# Design review of a minibinder against a Sporolactobacillus rubrerythrin domain

The surface covered by the binder was largely helical, with leucine and isoleucine side chains bordered by serines, a glutamine and short loops. It belonged to a rubrerythrin diiron-binding domain-containing protein from Sporolactobacillus, and the binder was a helical miniprotein of 87 residues. All structures and changes in binding were computational predictions, and none was measured in the lab.

Target sequence: MYYDEEQYRQMSQESPSSSLIKDILGSIKGEATGVDFYGRLAEAAPTPQMREDILRIQHDEHDHFLMYSRLYTQLTGTKPVFQITPVQFQSFRQGLQIAYRDELEDYEKYRNFYLMTHDQTLRDIFFRAFSDEIKHAVRIGFMETSLR

Starting binder sequence: MTREEKIEEIKRLLREFGEKYFSGEGSNEELLAIAYRVADLAKEAGLPILDVERILRELFPDIDPKDLEKIMFFFVIGFLKPLLNRQ

Modelled complex:
Amino acid sequence: MYYDEEQYRQMSQESPSSSLIKDILGSIKGEATGVDFYGRLAEAAPTPQMREDILRIQHDEHDHFLMYSRLYTQLTGTKPVFQITPVQFQSFRQGLQIAYRDELEDYEKYRNFYLMTHDQTLRDIFFRAFSDEIKHAVRIGFMETSLR
Amino acid sequence: MTREEKIEEIKRLLREFGEKYFSGEGSNEELLAIAYRVADLAKEAGLPILDVERILRELFPDIDPKDLEKIMFFFVIGFLKPLLNRQ
């Protein structure tokens, strides 16, 4: 396994600014993907209450998208350039199951960013993000268990 | 100030930052004040944070990667200040 040391060296030499910008761009793509996904999921909702709850989640995802886009522009001087791959689902229940896993993964990611960050202002941003994600996971979980 | 004068002032401020940081004589408030000034000049000169990091590496070519990470955190704060101080 002759590649271990060189591969490790490359990973350890990645610039902190480049790494941060890459992570923020990944978050922007994820939030934009979520906005598209939740719009379609809300259209598939079997009740008006579920539709309304999903649209609230979509609104929060859009706010996160705007927040991360502003962070990106402040650091880079440019608008983010990205493409999304829409996430497909075959049923409303499957859509909820996909969203549930994604929200929990995002919760853990942003909570880890919060725990690794010492600046109070960045901590506030990540705190808002991960607390929204766990709130979304709770709403989705309740909806999924409420389906007949 | 011309763009080139801004870049030269950025270099001077980054030297001051590094000297205060590595000596341990700079308070967090002093270091952050320098970071704010660097970020303002960088934005006016059209320099993204990646260029500030590059200049810092040129000034301190033997910098420990862990120190570079900590130092760049000050400049992240500086660049984000307009968003962070109030919505």
């Amino acid at each position: 396994m002759y590649y271990d040391e060189e591969q490790y060296r490359q990973m350890s030499q990645e610039s902190p600014s480049s790494s941060l910008i890459k992570d923020i761009l990944g978050s922007i793509k994820g939030e934009a993907t979520g906005v598209d996904f939740y719009g379609r999921l809300a259209e598939a909702a079997p009740t008006p209450q579920m539709r309304e709850d999903i649209l609230r989640i979509q609104h929060d995802e859009h706010d996160h998208f705007l927040m991360y886009s502003r962070l990106y522009t402040q650091l880079t001087g440019t608008k983010p350039v990205f493409q999304i791959t829409p996430v497909q689902f075959q049923s409303f229940r499957q859509g909820l199951q996909i969203a549930y896993r994604d929200e929990l993964e995002d919760y853990e990611k942003y909570r880890n960013f919060y725990l690794m960050t010492h600046d109070q202002t960045l901590r506030d941003i990540f705190f808002r993000a991960f607390s929204d994600e766990i709130k979304h996971a709770v709403r989705i979980g309740f909806m999924e268990t409420s389906l007949r | 100030m011309t763009r080139e004068e801004k870049i030269e002032e950025i270099k001077r401020l980054l030297r001051e930052f590094g000297e205060k940081y590595f000596s341990g004589e700079g308070s967090n408030e002093e270091l952050l004040a320098i970071a704010y000034r660097v970020a303002d000049l960088a934005k006016e000169a059209g320099l993204p944070i990646l260029d500030v990091e590059r200049i810092l590496r040129e000034l301190f070519p033997d910098i420990d990667p862990k120190d570079l990470e900590k130092i760049m955190f000050f400049f992240v704060i500086g660049f984000l200040k307009p968003l962070l101080n109030r919505q």

In the starting model, the binder's third helix lay against target Ser15 to Ile21, and the loop leading into it crossed target Leu75 and Thr76. The fourth helix covered target Leu20, Leu71, Gln74, Leu75 and the stretch from Thr117 to Leu122. Each variant carried one or more replacements in the binder and was compared with the baseline, the best design up to that point.

1. Isoleucine 49 to lysine, isoleucine 77 to leucine and phenylalanine 79 to tryptophan were tried together. Ile49 and Phe79 had rested against target Leu75, with Ile49 also making a backbone hydrogen bond to it, and Ile77 had touched target Asp119. Predicted binding was reduced, and the starting design remained the baseline. The variant could not be placed reliably on the target. A charge or a larger ring beside target Leu75 may have disrupted hydrophobic packing, but no replacement was tested alone.

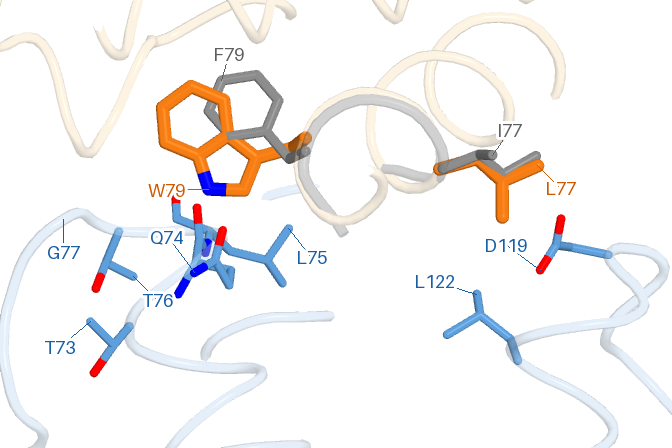
Isoleucine 77 to leucine and phenylalanine 79 to tryptophan are overlaid on the baseline pose near target Leu75 and Asp119, with old side chains gray, new ones orange and target residues blue. Throughout, dashed lines are the polar contacts of just the one model drawn; a bond that most other predictions lack is treated as absent in the text.

2. This variant combined leucine 47 to valine, proline 48 to threonine and glutamate 69 to leucine. In the binder's loop, Leu47 had no consistent partner and Pro48 had leaned on target Thr76, while Glu69 in the fourth helix had grazed target Pro16. The set was predicted to be deleterious and was dropped. No dependable binding arrangement emerged, so contacts could not explain the loss.

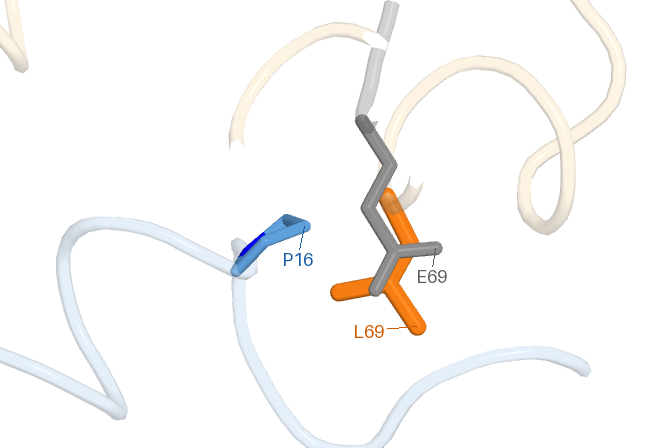
Glutamate 69 to leucine is shown beside target Pro16.

3. Glutamate 53 to histidine came with leucine 83 to threonine and leucine 84 to lysine. Glu53, in the third helix, had hydrogen-bonded to target Ser15 and Ser17. Leu83 had lain against target Arg70, Leu71 and Gln74, and Leu84 against target Thr121. Predicted binding fell, leaving the baseline in place. The binder's position became uncertain, possibly because polar and hydrophobic contacts were disturbed at once.

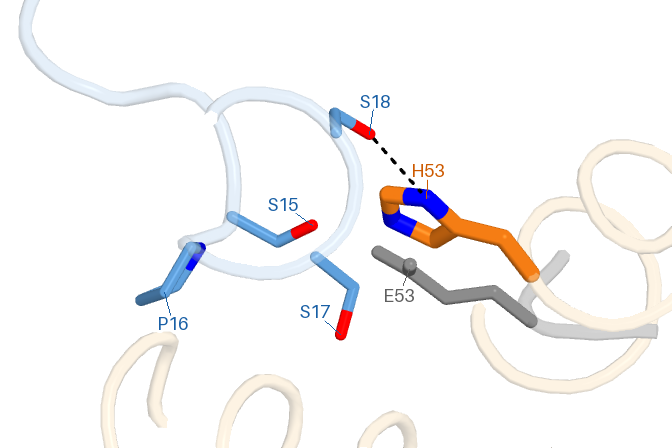
Glutamate 53 to histidine appears with target Ser15 through Ser18.

4. Glutamate 53 to phenylalanine was paired with leucine 84 to valine, again changing the partners of target Ser15 and Ser17 and of target Thr121. The pair was predicted to be deleterious and was not kept. There was no trustworthy model of the complex. Phenylalanine cannot reproduce a carboxylate's hydrogen bonds, a plausible cause, although Val84 may have contributed.

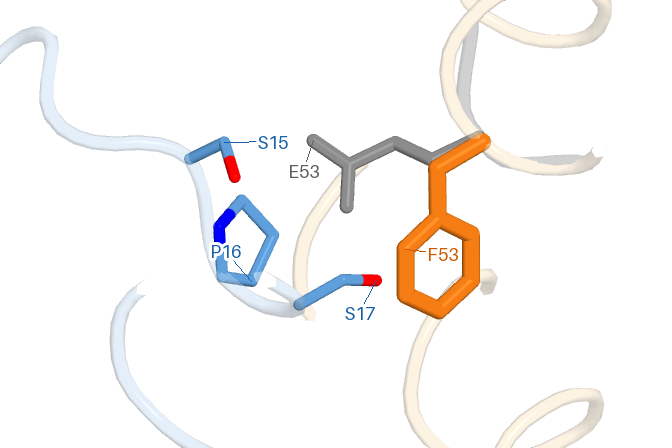
Glutamate 53 to phenylalanine is overlaid on the baseline pose beside target Ser15, Pro16 and Ser17.

5. Proline 48 to threonine and glutamate 69 to aspartate altered the loop contact with target Thr76 and the marginal contact with target Pro16. Predicted binding was reduced, and the baseline stood. As in variant 2, which also carried Thr48, the binder found no convincing placement. Both variants changed Glu69 too, so threonine could not be singled out.

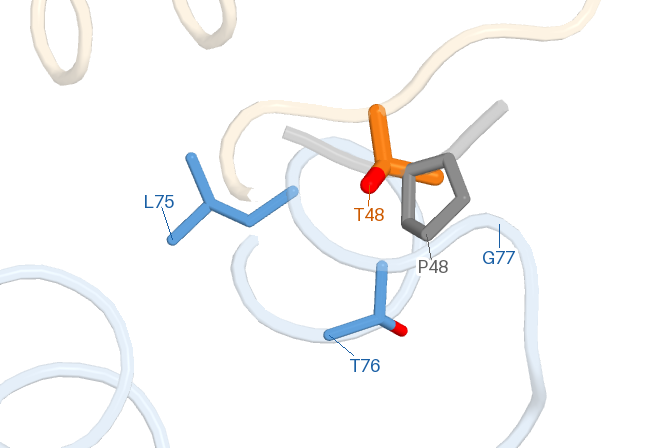
Proline 48 to threonine is drawn with target Leu75, Thr76 and Gly77.

6. Proline 48 to asparagine was made alone, at the loop position resting on target Thr76. Predicted binding was greatly improved, and this variant became the baseline. Asn48 kept the packing against target Thr76 and added a hydrogen bond to its backbone. Proline has no hydrogen-bond donor, so asparagine probably helped by satisfying an exposed backbone group where the target helix ended.

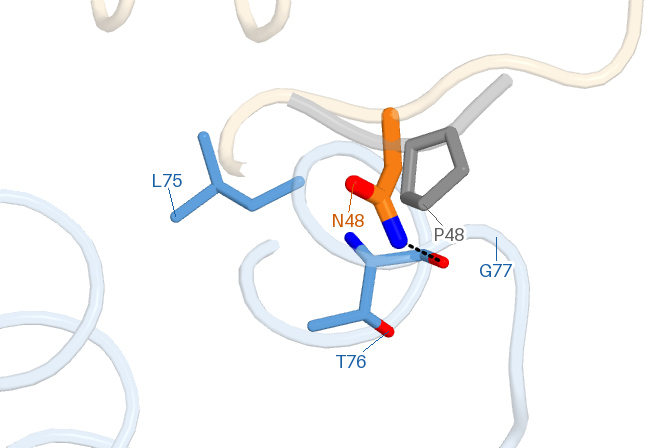
Proline 48 to asparagine is drawn with target Leu75, Thr76 and Gly77.

7. Glutamate 69 to lysine reversed the charge of a residue that, in the new baseline, lay against target Pro16. It was predicted to be strongly deleterious and was set aside. Lys69 formed a salt bridge with target Asp23 and touched target Leu20 and Met116, but the binder had moved. Despite some new packing elsewhere, binder Lys43 lost its hydrogen bond to target Gln74, and binder Leu50 left target Ser17 and Ser18. The new contacts apparently did not repay the displacement.

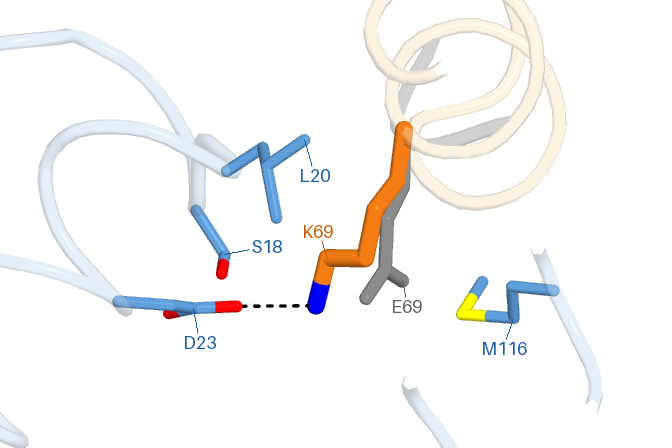
Glutamate 69 to lysine is shown near target Leu20, Asp23 and Met116, with the old binder overlaid on the new pose.

8. The fourth helix received phenylalanine 73 to glutamate, isoleucine 77 to valine and leucine 84 to isoleucine. Phe73 had touched target Met116, Ile77 target Asp119 and Leu122, and Leu84 target Thr121, Leu122 and Ile125. The combination was predicted to be beneficial, and all three joined Asn48 in the baseline. Glu73 hydrogen-bonded to the side chain and backbone of target His118, Val77 stayed against target Asp119, and Ile84 made no lasting contact. A polar residue may have suited this target loop better than an aromatic ring, but the gain could be assigned only to the set.

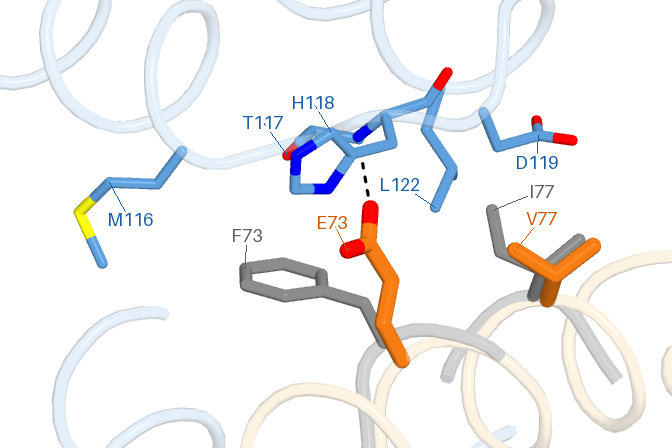
Phenylalanine 73 to glutamate and isoleucine 77 to valine appear with target Met116, His118, Asp119 and Leu122.

9. Asparagine 48 to leucine changed the residue hydrogen-bonded to the backbone of target Thr76. Predicted binding dropped sharply, so Asn48 stayed. Leu48 still touched target Thr76, but the hydrogen bond was gone, as were binder Ile49's backbone bond and binder Phe79's packing with target Leu75. Because leucine and asparagine are similar in size, this suggested that the polar amide mattered and helped seat the neighboring contacts.

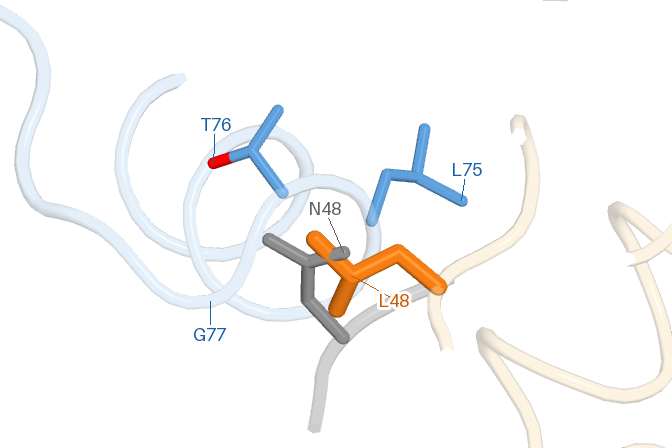
Asparagine 48 to leucine is shown with target Leu75, Thr76 and Gly77.

10. Glutamate 53 to arginine was a lone replacement of the residue bonded to target Ser15 and to both the side chain and backbone of target Ser17. A large reduction in binding was predicted, and the baseline was retained. No reliable complex was modelled. A carboxylate can accept hydrogen bonds from hydroxyls and backbone amides near the start of a helix, whereas the longer, positive arginine is a donor and probably could not substitute.

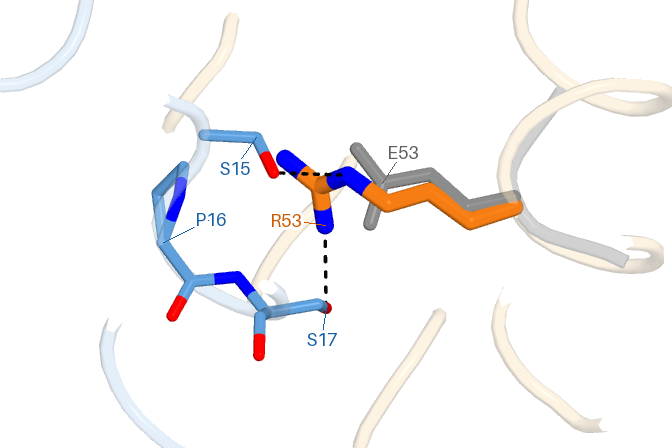
Glutamate 53 to arginine appears beside target Ser15, Pro16 and Ser17.

11. Glutamate 53 to tyrosine put an aromatic side chain at the same contact with target Ser15 and Ser17. This was predicted to be strongly deleterious, and Glu53 was kept. The binder's placement was again unresolved. Tyrosine can form hydrogen bonds, but its neutral hydroxyl on a bulky ring likely matched neither the charge nor the geometry of glutamate.

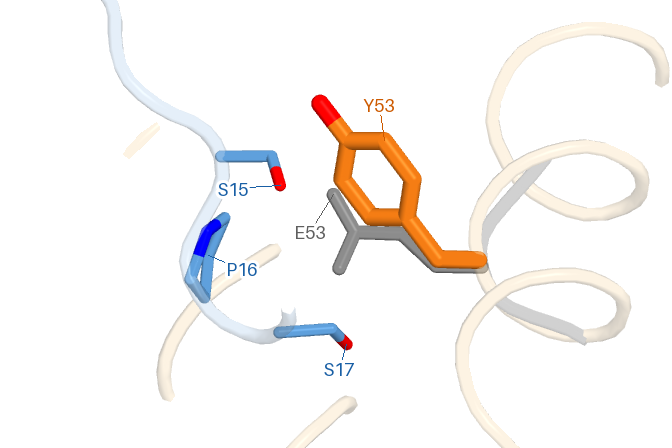
Glutamate 53 to tyrosine is overlaid on the baseline pose beside target Ser15, Pro16 and Ser17.

12. Methionine 72 to glutamine accompanied valine 76 to isoleucine in the fourth helix. Met72 had only brushed target Pro16 and Ser17, and Val76 had sat against target Leu20. Predicted binding was reduced, and neither was adopted. Gln72 met target Pro16 and hydrogen-bonded to target Ser17, Ile76 still touched target Leu20, and binder Pro82 gained contact with target Gln74. These apparently favorable contacts did not explain the result.

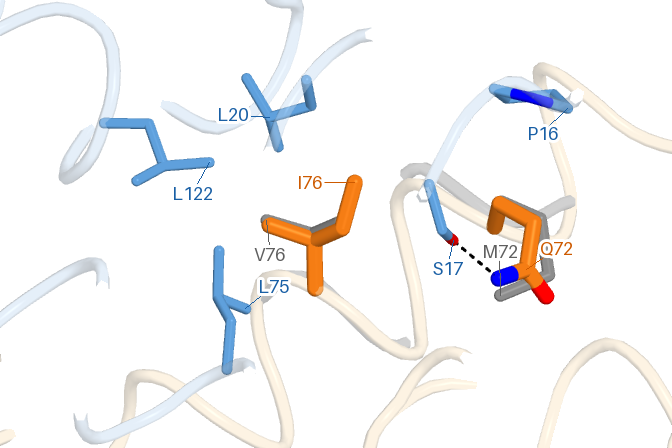
Valine 76 to isoleucine and methionine 72 to glutamine are drawn with target Pro16, Ser17 and Leu20.

13. Glutamate 73 to aspartate, proline 82 to threonine and leucine 83 to proline were combined. Glu73 had bonded to target His118, Pro82 had skimmed target Gln74, and Leu83 had covered target Leu71 and Gln74. Predicted binding was greatly reduced, and the variant was discarded. The binder shifted, with Asp73 now bonding to target Ser18, Ser19 and Leu20. Neither Thr82 nor Pro83 held a contact, and binder Lys43 lost target Gln74. Proline at 83 may have both removed hydrophobic packing and distorted the helix, though its effect was not isolated.

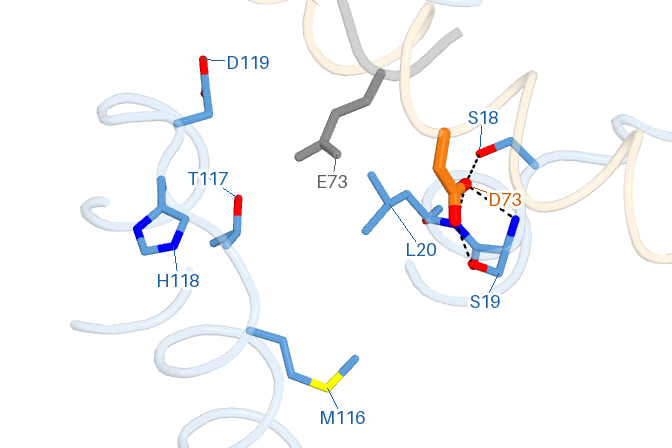
Glutamate 73 to aspartate is shown with target Ser18 to Leu20 and Met116 to Asp119.

14. Glutamate 69 to lysine was paired with lysine 70 to glutamine. Glu69 had made faint contact with target Pro16, and Lys70 had no regular target partner. Predicted binding was improved, and both entered the baseline. Lys69 settled against target Pro16 while Gln70 remained unengaged. Binder Pro82 gained contact with target Gln74, and binder Ile84 with target Leu122. The contrast with variant 7 suggested that the effect of Lys69 depended on its surroundings, perhaps the removal of the adjacent positive charge or the replacements inherited from variant 8.

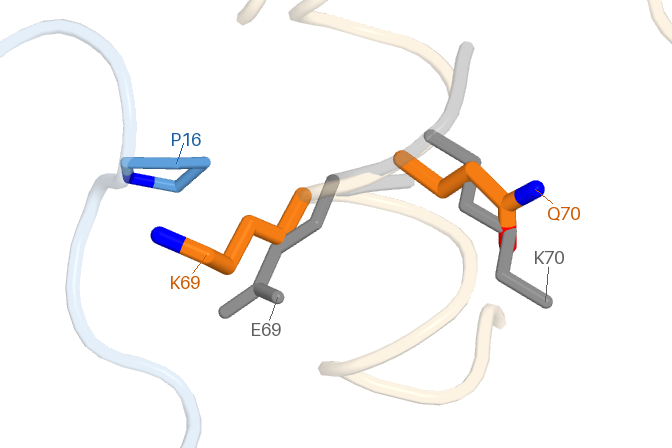
Glutamate 69 to lysine and lysine 70 to glutamine appear with target Pro16.

15. This variant carried lysine 43 to tyrosine, arginine 57 to leucine and valine 76 to leucine. Lys43, in the second helix, had hydrogen-bonded to target Gln74, and Arg57, in the third, to the backbone of target Glu14. Val76 had touched target Leu20. The set was predicted to be strongly deleterious and was not carried forward. Tyr43 and Leu57 held no contacts, while Leu76 reached target Leu20, Ile24 and Leu75 in a shifted pose. Lost hydrogen bonds, extra bulk at position 76, or both could have been responsible.

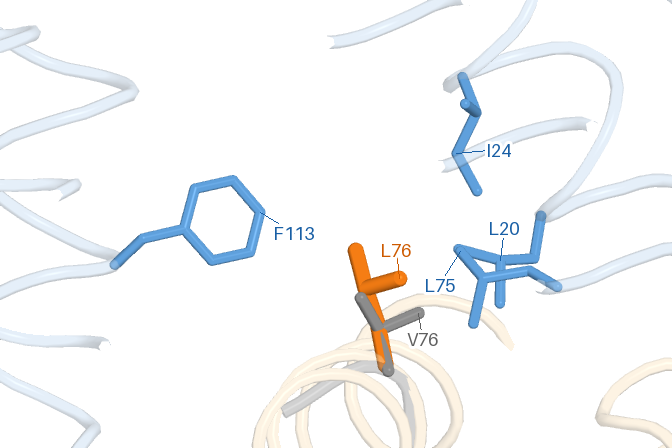
Valine 76 to leucine is shown near target Leu20, Ile24 and Leu75, with the old binder overlaid on the new pose.

16. Leucine 68 to phenylalanine, glutamate 73 to proline and glutamine 87 to arginine were made together. Leu68 had rested on target Pro16, Glu73 by now only grazed target Met116 and His118, and the terminal Gln87 had no stable partner. Predicted binding declined, and the baseline held. Phe68 still met target Pro16, Pro73 made no persistent contact, and binder Glu53 lost its packing on target Ser15 and Pro16. Arg87 lay near target Arg128, so charge repulsion was one possible cause, and a proline within the helix another.

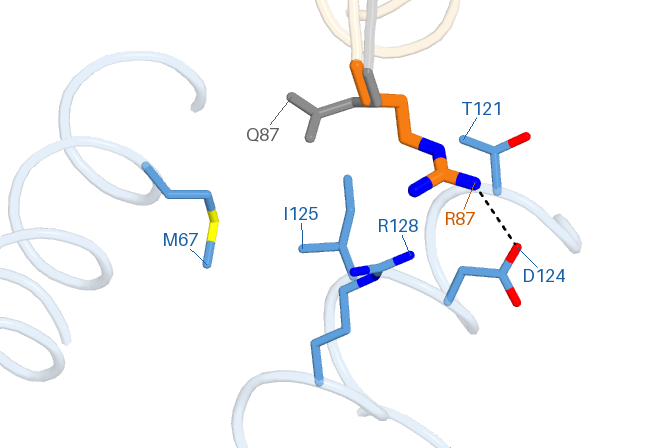
Glutamine 87 to arginine is drawn with target Asp124, Ile125 and Arg128.

17. Lysine 43 to glutamine, glutamate 53 to lysine and leucine 68 to valine changed the partners of target Gln74, Ser15 to Ser17, and Pro16, respectively. Predicted binding fell steeply, and the baseline was kept. The model gave no credible docking position. Charge reversal at position 53 was a likely contributor, given variant 10, but the other replacements could not be cleared.

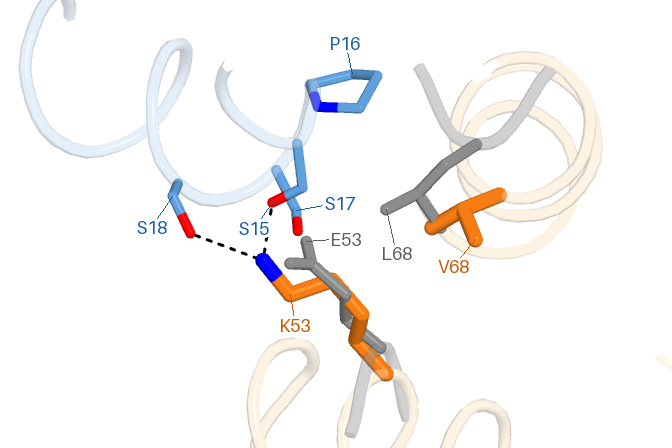
Glutamate 53 to lysine and leucine 68 to valine appear with target Ser15 through Ser18.

The best design was variant 14, with a confidently modelled interface and predicted binding greatly improved over the start. It carried Asn48 from variant 6, Glu73, Val77 and Ile84 from variant 8, and its own Lys69 and Gln70.

Final binder sequence: MTREEKIEEIKRLLREFGEKYFSGEGSNEELLAIAYRVADLAKEAGLNILDVERILRELFPDIDPKDLKQIMEFFVVGFLKPLINRQ

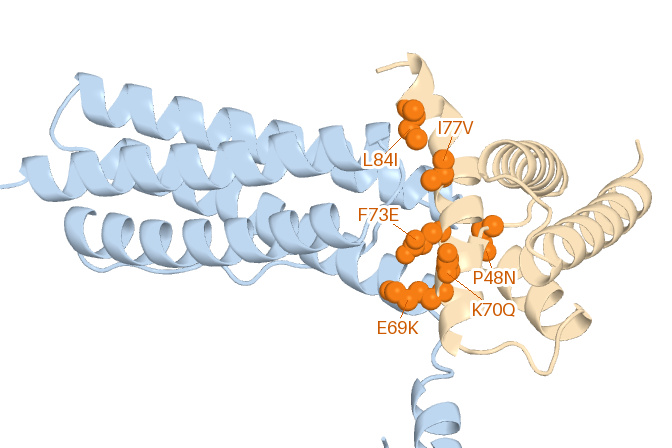
The whole final complex is shown with the target pale blue, the binder pale orange and side chains that differ from the start as orange spheres.

The predictions favored a binder with polar anchors around a hydrophobic face. The clearest preferences were asparagine at binder position 48, bonded to the backbone of target Thr76, and glutamate at 53, bonded to target Ser15 and Ser17. The hydrophobic face placed binder Ile49, Leu50, Val76, Phe79, Leu80 and Leu83 over target Leu20, Ile21, Leu71, Leu75 and Leu122, while binder Leu68, Lys69 and Met72 gathered around target Pro16. Hydrogen bonds from binder Lys43 to target Gln74 and from binder Arg57 to target Glu14 also appeared useful, although the evidence for them, as for Glu73 and the hydrophobic positions that were varied, came only from combined replacements.

The predictions argued against aromatic or positive side chains at binder position 53 and against leucine at 48. More tentatively, they disfavored larger side chains at 76, new prolines in the fourth helix and a positive charge near target Arg128. Binder Lys69 was favored only alongside Gln70 on the later baseline, and every variant that gained contacts by shifting the binder from its pose had much lower predicted binding.